User: My target is a DUF6522 family protein from Roseobacteraceae, and my binder is a nanobody.

Target: MKLSLANGQVTVDGADLAPLLAMEPDGLRRKMRDGDVRILSETGEGDDAGRQRVTFWTKQWRVRLTCDAEGVVVKQSRARIGP

Starting nanobody: EVQLQASGGGLVQAGGSLRLSCAASGRTDNIYAMAWFRQAPGKEREFVTAIFWSTGKTSYTDSVKGRFTISRDNAKNTVYLEMNSLKPEDTAVYYCATTLAFYRGGNIVFPENAYWGQGTQVTVSS

This is the structural model for those sequences.
């Protein structure tokens, strides 16, 4: 899985993210529209310089992706946080 | 670019209440959500609560449910955090943050960094 890092922005393909949140891409689009997806994006510092960490939350899941400076995901975690 | 100004922190006895505010200025057209995080000494920053800008929907971490309430004033681009029944374990520096995310063409797009305000100290004495 690879993220796009350009012009100070992160772009994530919904088709790649949606299965990680246990949904279809159209379901992810609707949850984004309805405010049911929380997003936090962080640039690494110190030993993590050049890395980007992005966290997505729904009611059921937390998905955390860490990528290198080229956008290649080097760490991925997925935790169930609700029913 | 968005600037966030958090205020309202202070010292309060356990069981007491405080109200924090966070005003957003600059390019606020694309706010997706505003959130509060907190960091106690020696601990990692943790999520507290968020409000989604378009719908007003809220979410809370379990330890503050029923005690904290987030709300917003659209006209002032400001969010509030009402903190009631405060406990010593709520002692932390509280940070507000905002994300400018959107969904377009099958993609989710957002800044590499969320925008963060300066922290405001909350201290709850026993």
């Amino acid at each position: 899985m690879k993220l796009s890092l350009a012009n100070g922005q992160v772009t994530v393909d919904g088709a790649d993210l949606a299965p990680l949140l246990a949904m279809e891409p159209d379901g992810l689009r609707r949850k984004m529209r309805d405010g049911d997806v929380r997003i936090l994006s962080e640039t690494g510092e110190g030993d993590d310089a050049g890395r980007q960490r992005v966290t997505f939350w729904t009611k059921q899941w937390r998905v955390r992706l860490t990528c290198d400076a080229e956008g290649v995901v080097v760490k991925q975690s997925r935790a169930r946080i609700g029913p | 670019e968005v600037q966030l100004q958090a205020s309202g922190g202070g010292l309060v006895q356990a069981g007491g209440s405080l109200r924090l505010s966070c005003a957003a200025s600059g390019r606020t057209d694309n706010i997706y959500a505003m959130a509060w995080f907190r960091q106690a000494p020696g601990k990692e920053r943790e999520f507290v609560t968020a409000i989604f800008w378009s719908t007003g929907k809220t979410s809370y971490t379990d330890s503050v449910k029923g005690r904290f309430t987030i709300s917003r004033d659209n006209a002032k681009n400001t969010v509030y955090l009402e903190m009631n029944s405060l406990k010593p374990e709520d002692t932390a520096v509280y940070y507000c943050a905002t994300t400018l995310a959107f969904y377009r063409g099958g993609n989710i797009v957002f800044p590499e960094n969320a925008y963060w305000g300066q922290g405001t100290q909350v201290t709850v004495s026993s």

Where is the site?

Expert: It spans the target's strands around V10 and S41, the helix bearing L28 to D34, and the loop after that helix. Numbering is sequential along each chain, with no antibody scheme. All structures and binding effects here are computed rather than measured. Each variant is compared with its parent, the best design so far.

User: Binder F110 touches target V10, V12, I39, S41, V54 and F56, while binder E112 lies against target G8, Q9, V10 and Q52. Does F110L+E112R, in CDR3, improve binding?

Expert: Yes, predicted binding goes up, and this becomes the parent. Both positions keep their backbone hydrogen bonds. L110 touches only target V10 and S41, while R112 adds a side-chain hydrogen bond to target Q52. That bond may help, but neither substitution can be credited alone.

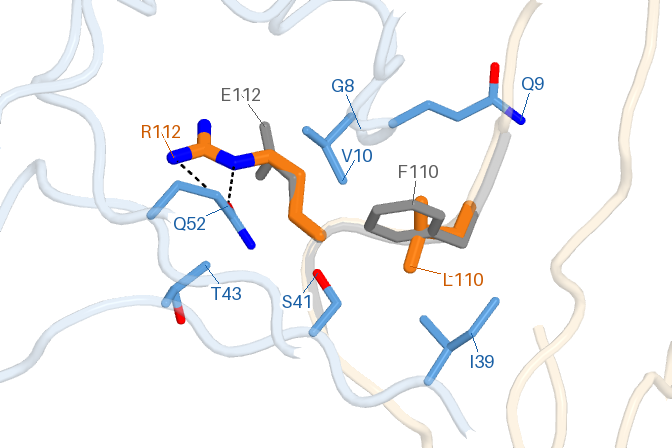
F110L+E112R near target V10, S41 and Q52, with old side chains gray, new ones orange and target residues blue. Dashes in these pictures mark polar contacts in a single prediction; the text counts only contacts that most of the models share.

User: Binder I108 contacts target V12 and M32. What does I108Y do to the strength of the complex?

Expert: It is predicted to strengthen it, and is carried forward. Y108 keeps the backbone bond to target V12, rests against G14, L28, R29 and M32, and hydrogen-bonds to the R29 backbone. A ring with a polar tip seems to suit this spot beside the helix.

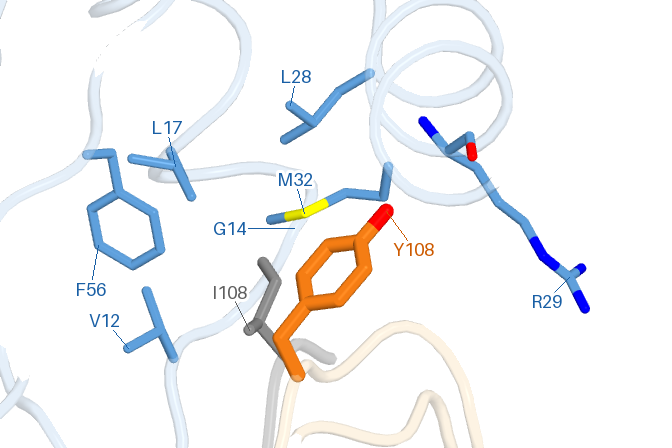
I108Y among target V12, G14, L28, R29 and M32.

User: Binder F52, in CDR2, covers target G35, V37 and R38. Is F52G affinity-enhancing, affinity-reducing or neutral?

Expert: Strongly affinity-reducing, as modelled. Glycine makes no lasting contact, and binder Y32 loses its packing against target M32. Removing the ring probably uncovers the target's loop and may loosen CDR2.

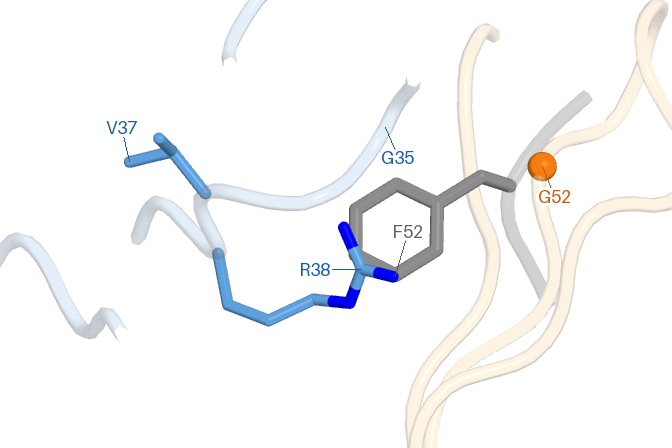
F52G beside target G35, V37 and R38.

User: Binder Y108 leans on the target's helix and bonds to its backbone. If I introduce Y108M, does binding go down?

Expert: Yes, predicted binding drops. Methionine reaches target L17, L28, M32, I39 and F56 but loses the bond to R29. Those hydrophobic contacts apparently cannot replace tyrosine's ring and hydroxyl.

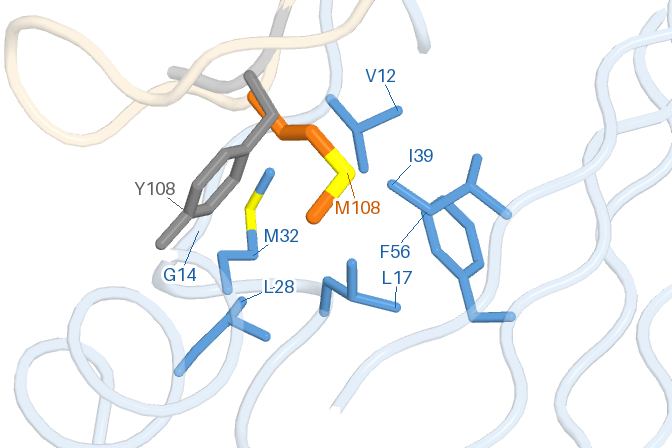
Y108M among target L17, L28, M32, I39 and F56.

User: Binder T99, in CDR3, only grazes target I39. Is the effect of T99N on affinity positive, negative or null?

Expert: Negative, in the prediction. N99 brushes target I39, L40 and S41, and binder R112 loses its backbone bond to target S41. Branched threonine may support the loop's shape better.

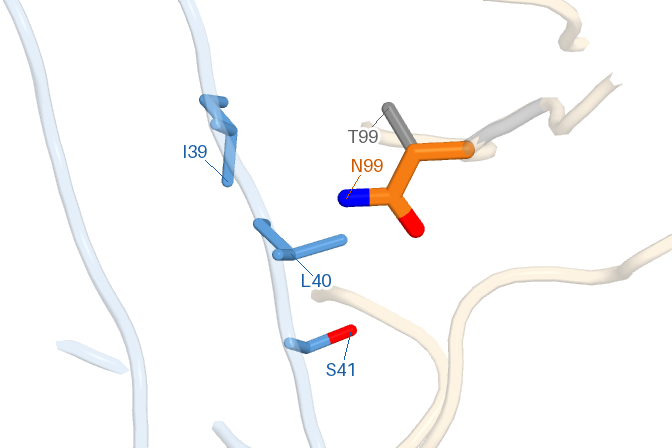
T99N beside target I39, L40 and S41.

User: Binder N113, in CDR3, touches target E42 and hydrogen-bonds to the backbone and side chain of T43. Might N113Y make a weaker binder?

Expert: Yes, a much weaker one is predicted. Tyrosine still touches target T43, but the hydrogen bonds vanish, suggesting that this spot needs the small amide's bonding geometry.

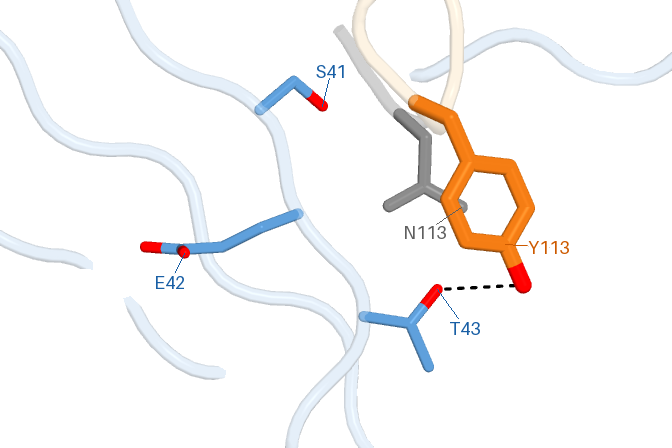
N113Y beside target S41, E42 and T43.

User: Binder Y32, in CDR1, sits against target M32, V37 and I39, bonding to the backbones of M32 and V37. Does Y32F bind better?

Expert: No, it is predicted to bind far worse. The ring still meets target V37 and I39, but the hydrogen bonds and the M32 contact go. Only the hydroxyl is removed, so it is probably an anchor.

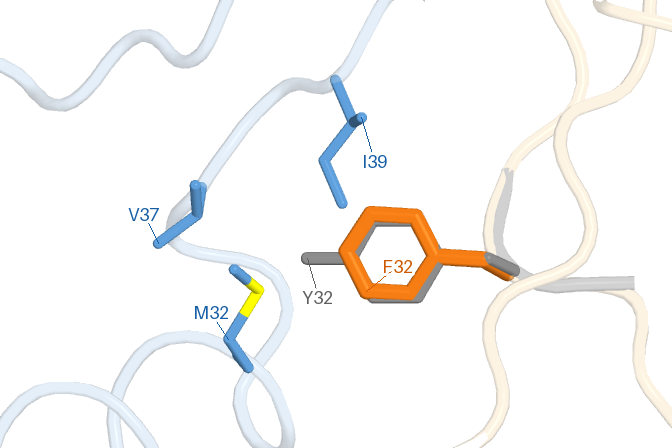
Y32F with target M32, V37 and I39.

User: What does Y32S, replacing that same ring with a short hydroxyl side chain, do to the complex?

Expert: It greatly weakens the modelled complex. Serine merely skims target G35. It is presumably too short to deliver its hydroxyl to tyrosine's partners, and it cannot fill the ring's space.

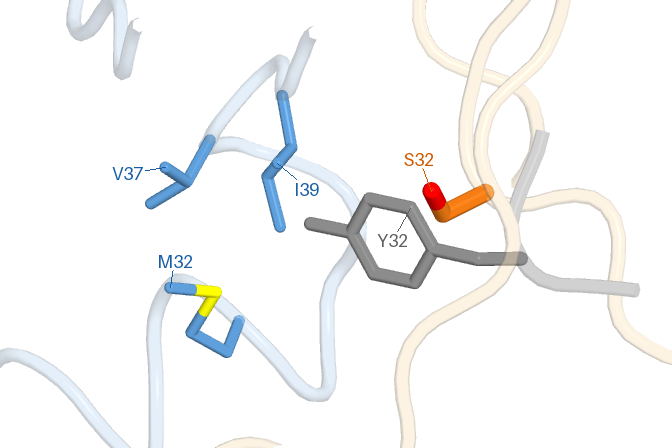
Y32S with target M32, V37 and I39.

User: Binder T55, in CDR2, rests against target D34. How would you classify T55Y?

Expert: As affinity-reducing, by prediction. Tyrosine makes only glancing contact with target R33 and D34, so the larger side chain seems to find no snug place at the helix end.

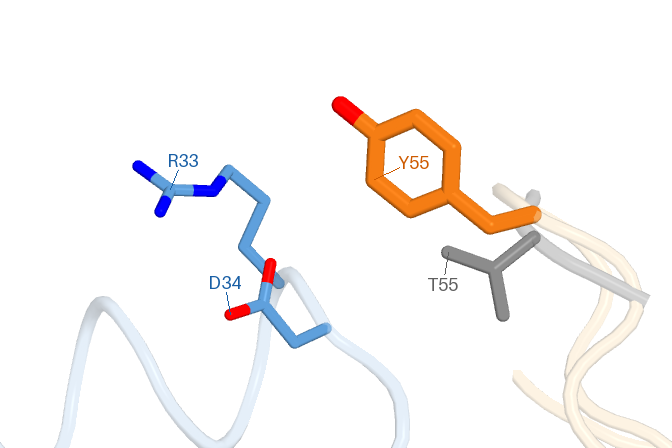
T55Y near target R33 and D34.

User: Binder A33, in CDR1, has no consistent target contact. If I introduce A33Q, does binding fall?

Expert: No, predicted binding rises, and this variant becomes the parent. Glutamine lies along target R38 and hydrogen-bonds to the I39 backbone, apparently bridging a gap that alanine cannot span.

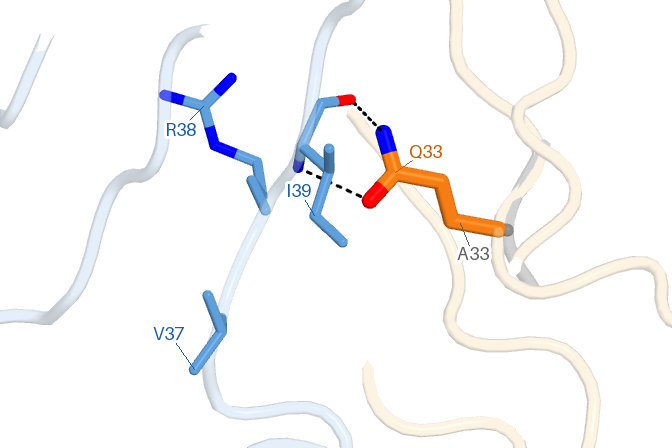
A33Q beside target V37, R38 and I39.

User: In this parent, binder Y32 contacts target M32, V37 and I39 and bonds to the V37 backbone. Is the effect of Y32L positive, negative or null?

Expert: Strongly negative for computed affinity. Leucine retains only the contact with target I39, so hydrophobicity alone appears insufficient.

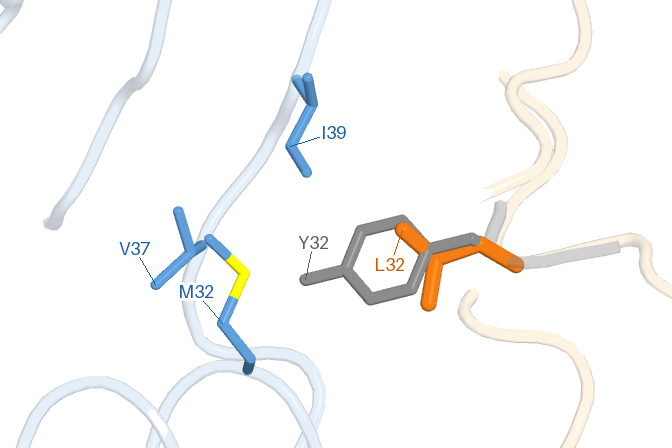
Y32L with target M32, V37 and I39.

User: Binder N107, in CDR3, touches target T11. I wonder whether N107F makes a weaker binder.

Expert: Not weaker, just about equivalent in the prediction, so the parent stays. Phenylalanine touches target D13 as well as T11, but these polar neighbours probably offer a ring little.

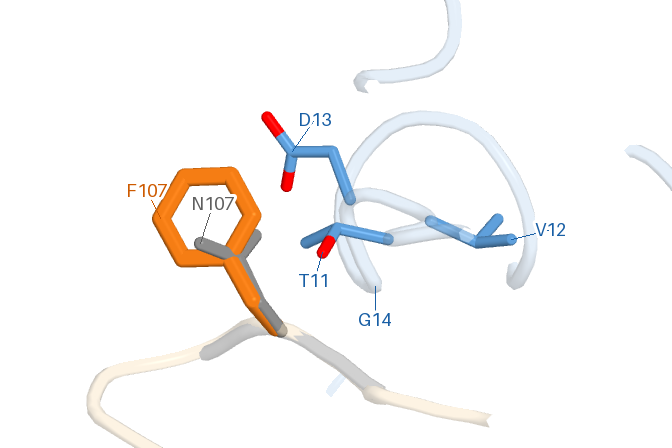
N107F near target T11 and D13.

User: Back at binder Y32, nestled against target M32, V37 and I39, does Y32T improve binding?

Expert: No, predicted binding is far worse. Threonine holds no stable target contact. Like serine, it has a hydroxyl but likely lacks the reach.

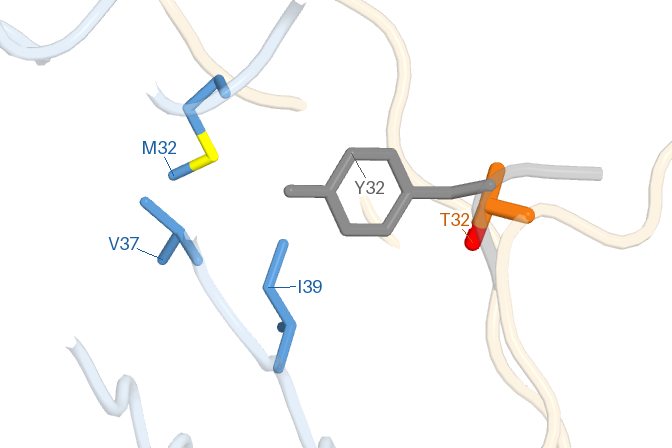
Y32T with target M32, V37 and I39.

User: Binder T99 now touches target I39 and bonds to its backbone, and binder Y103, also in CDR3, contacts target R29. What does T99P+Y103D do to the complex?

Expert: It is predicted to weaken it greatly. D103 forms a salt bridge with target R29, but P99 touches target I39 without the hydrogen bond, and binder Y32 loses packing against target V37. Proline cannot donate that bond and may distort the loop, though either substitution could be responsible.

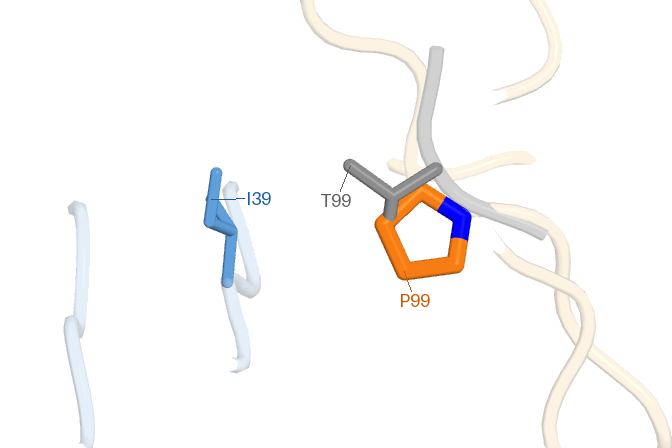
T99P beside target I39.

User: Binder N113 still touches target E42 and bonds to T43. Classify N113Y on the parent that carries A33Q.

Expert: Again strongly affinity-reducing, as modelled. Y113 touches target T43 without hydrogen-bonding to it. The same loss in both backgrounds supports the idea that those bonds matter.

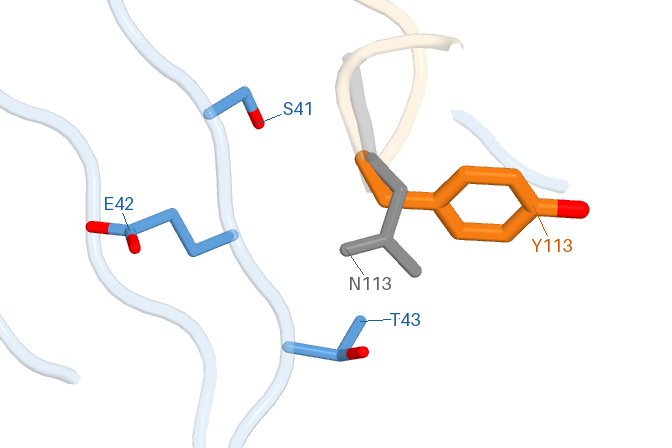
N113Y with target S41, E42 and T43.

User: Binder Y103 contacts target R29, and the backbone of binder P111 bonds to target S41. With Y103A+P111V, does binding go down?

Expert: Yes, it is expected to drop. A103 touches target R29 and M32, while V111 meets target I39 and S41 and pairs with the V10 backbone. The loop shifts: binder N107 replaces G106 in bonding to target G14, and binder Y108 loses its backbone bond to target V12. This altered pairing may be the cost, but the substitutions' effects cannot be separated.

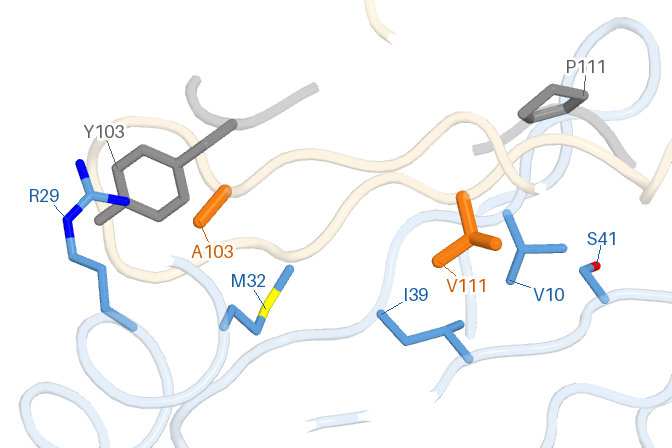
Y103A+P111V near target V10, R29, M32, I39 and S41, with the old binder overlaid on the new pose.

User: Binder Y108 lies against the target's helix and bonds to the R29 backbone, while binder L110 touches target V10 and I39. Is Y108F+L110F positive, negative or null?

Expert: Negative for predicted affinity. F108 keeps the ring contacts but loses the bond to target R29, while F110 spreads over target V10, V12, I39, S41, V54 and F56. The missing hydroxyl is a plausible cause, although the larger residue at 110 could also contribute.

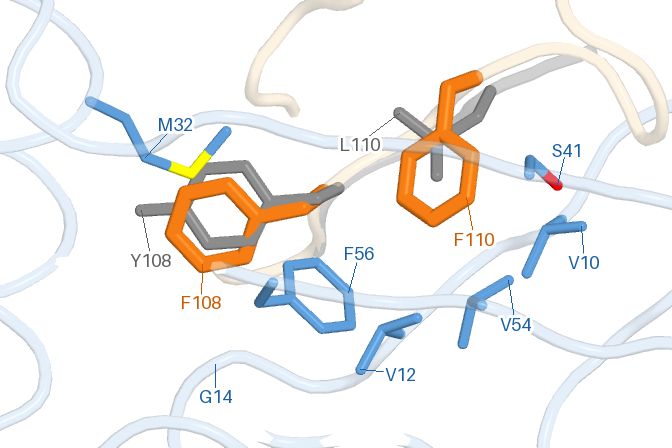
Y108F+L110F among target V10, V12, G14, M32, V54 and F56.

User: Which design comes out best overall?

Expert: The one carrying A33Q+I108Y+L110+R112, that is, A33Q+I108Y+F110L+E112R relative to the start. It is predicted to bind far better than the starting nanobody, with a confidently modelled interface.

Final nanobody: EVQLQASGGGLVQAGGSLRLSCAASGRTDNIYQMAWFRQAPGKEREFVTAIFWSTGKTSYTDSVKGRFTISRDNAKNTVYLEMNSLKPEDTAVYYCATTLAFYRGGNYVLPRNAYWGQGTQVTVSS

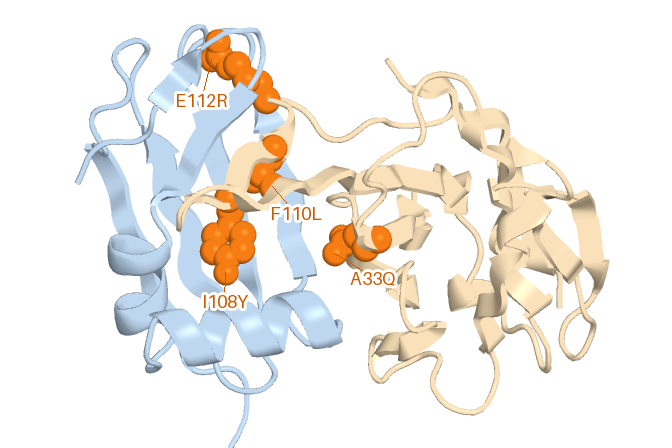
The whole final complex, with the target pale blue, the binder pale orange and side chains that differ from the start as orange spheres.

User: What does this target want from a binder?

Expert: The predictions favor a CDR3 that pairs backbone to backbone with the target, through binder G106, Y108, L110, R112 and A114. Leucine at 110 and arginine at 112 are favored as a pair.

They also favor side chains that hydrogen-bond to the target's backbone. On the binder, that means tyrosine at 32 for target V37, glutamine at 33 and threonine at 99 for target I39, tyrosine at 108 for target R29, and asparagine at 113 for target T43. Binder F52 supplies a ring over the target's loop, while binder position 107 tolerates phenylalanine without gain.

The predictions argue most strongly against replacing binder Y32, stripping the ring from F52, putting tyrosine at 113, or introducing T99P+Y103D. They also disfavor tyrosine at binder position 55, asparagine at 99, and variants that shift the CDR3 pairing. Extra hydrophobic contact or a new salt bridge does not appear to pay here when a well-placed hydrogen bond is lost along with it.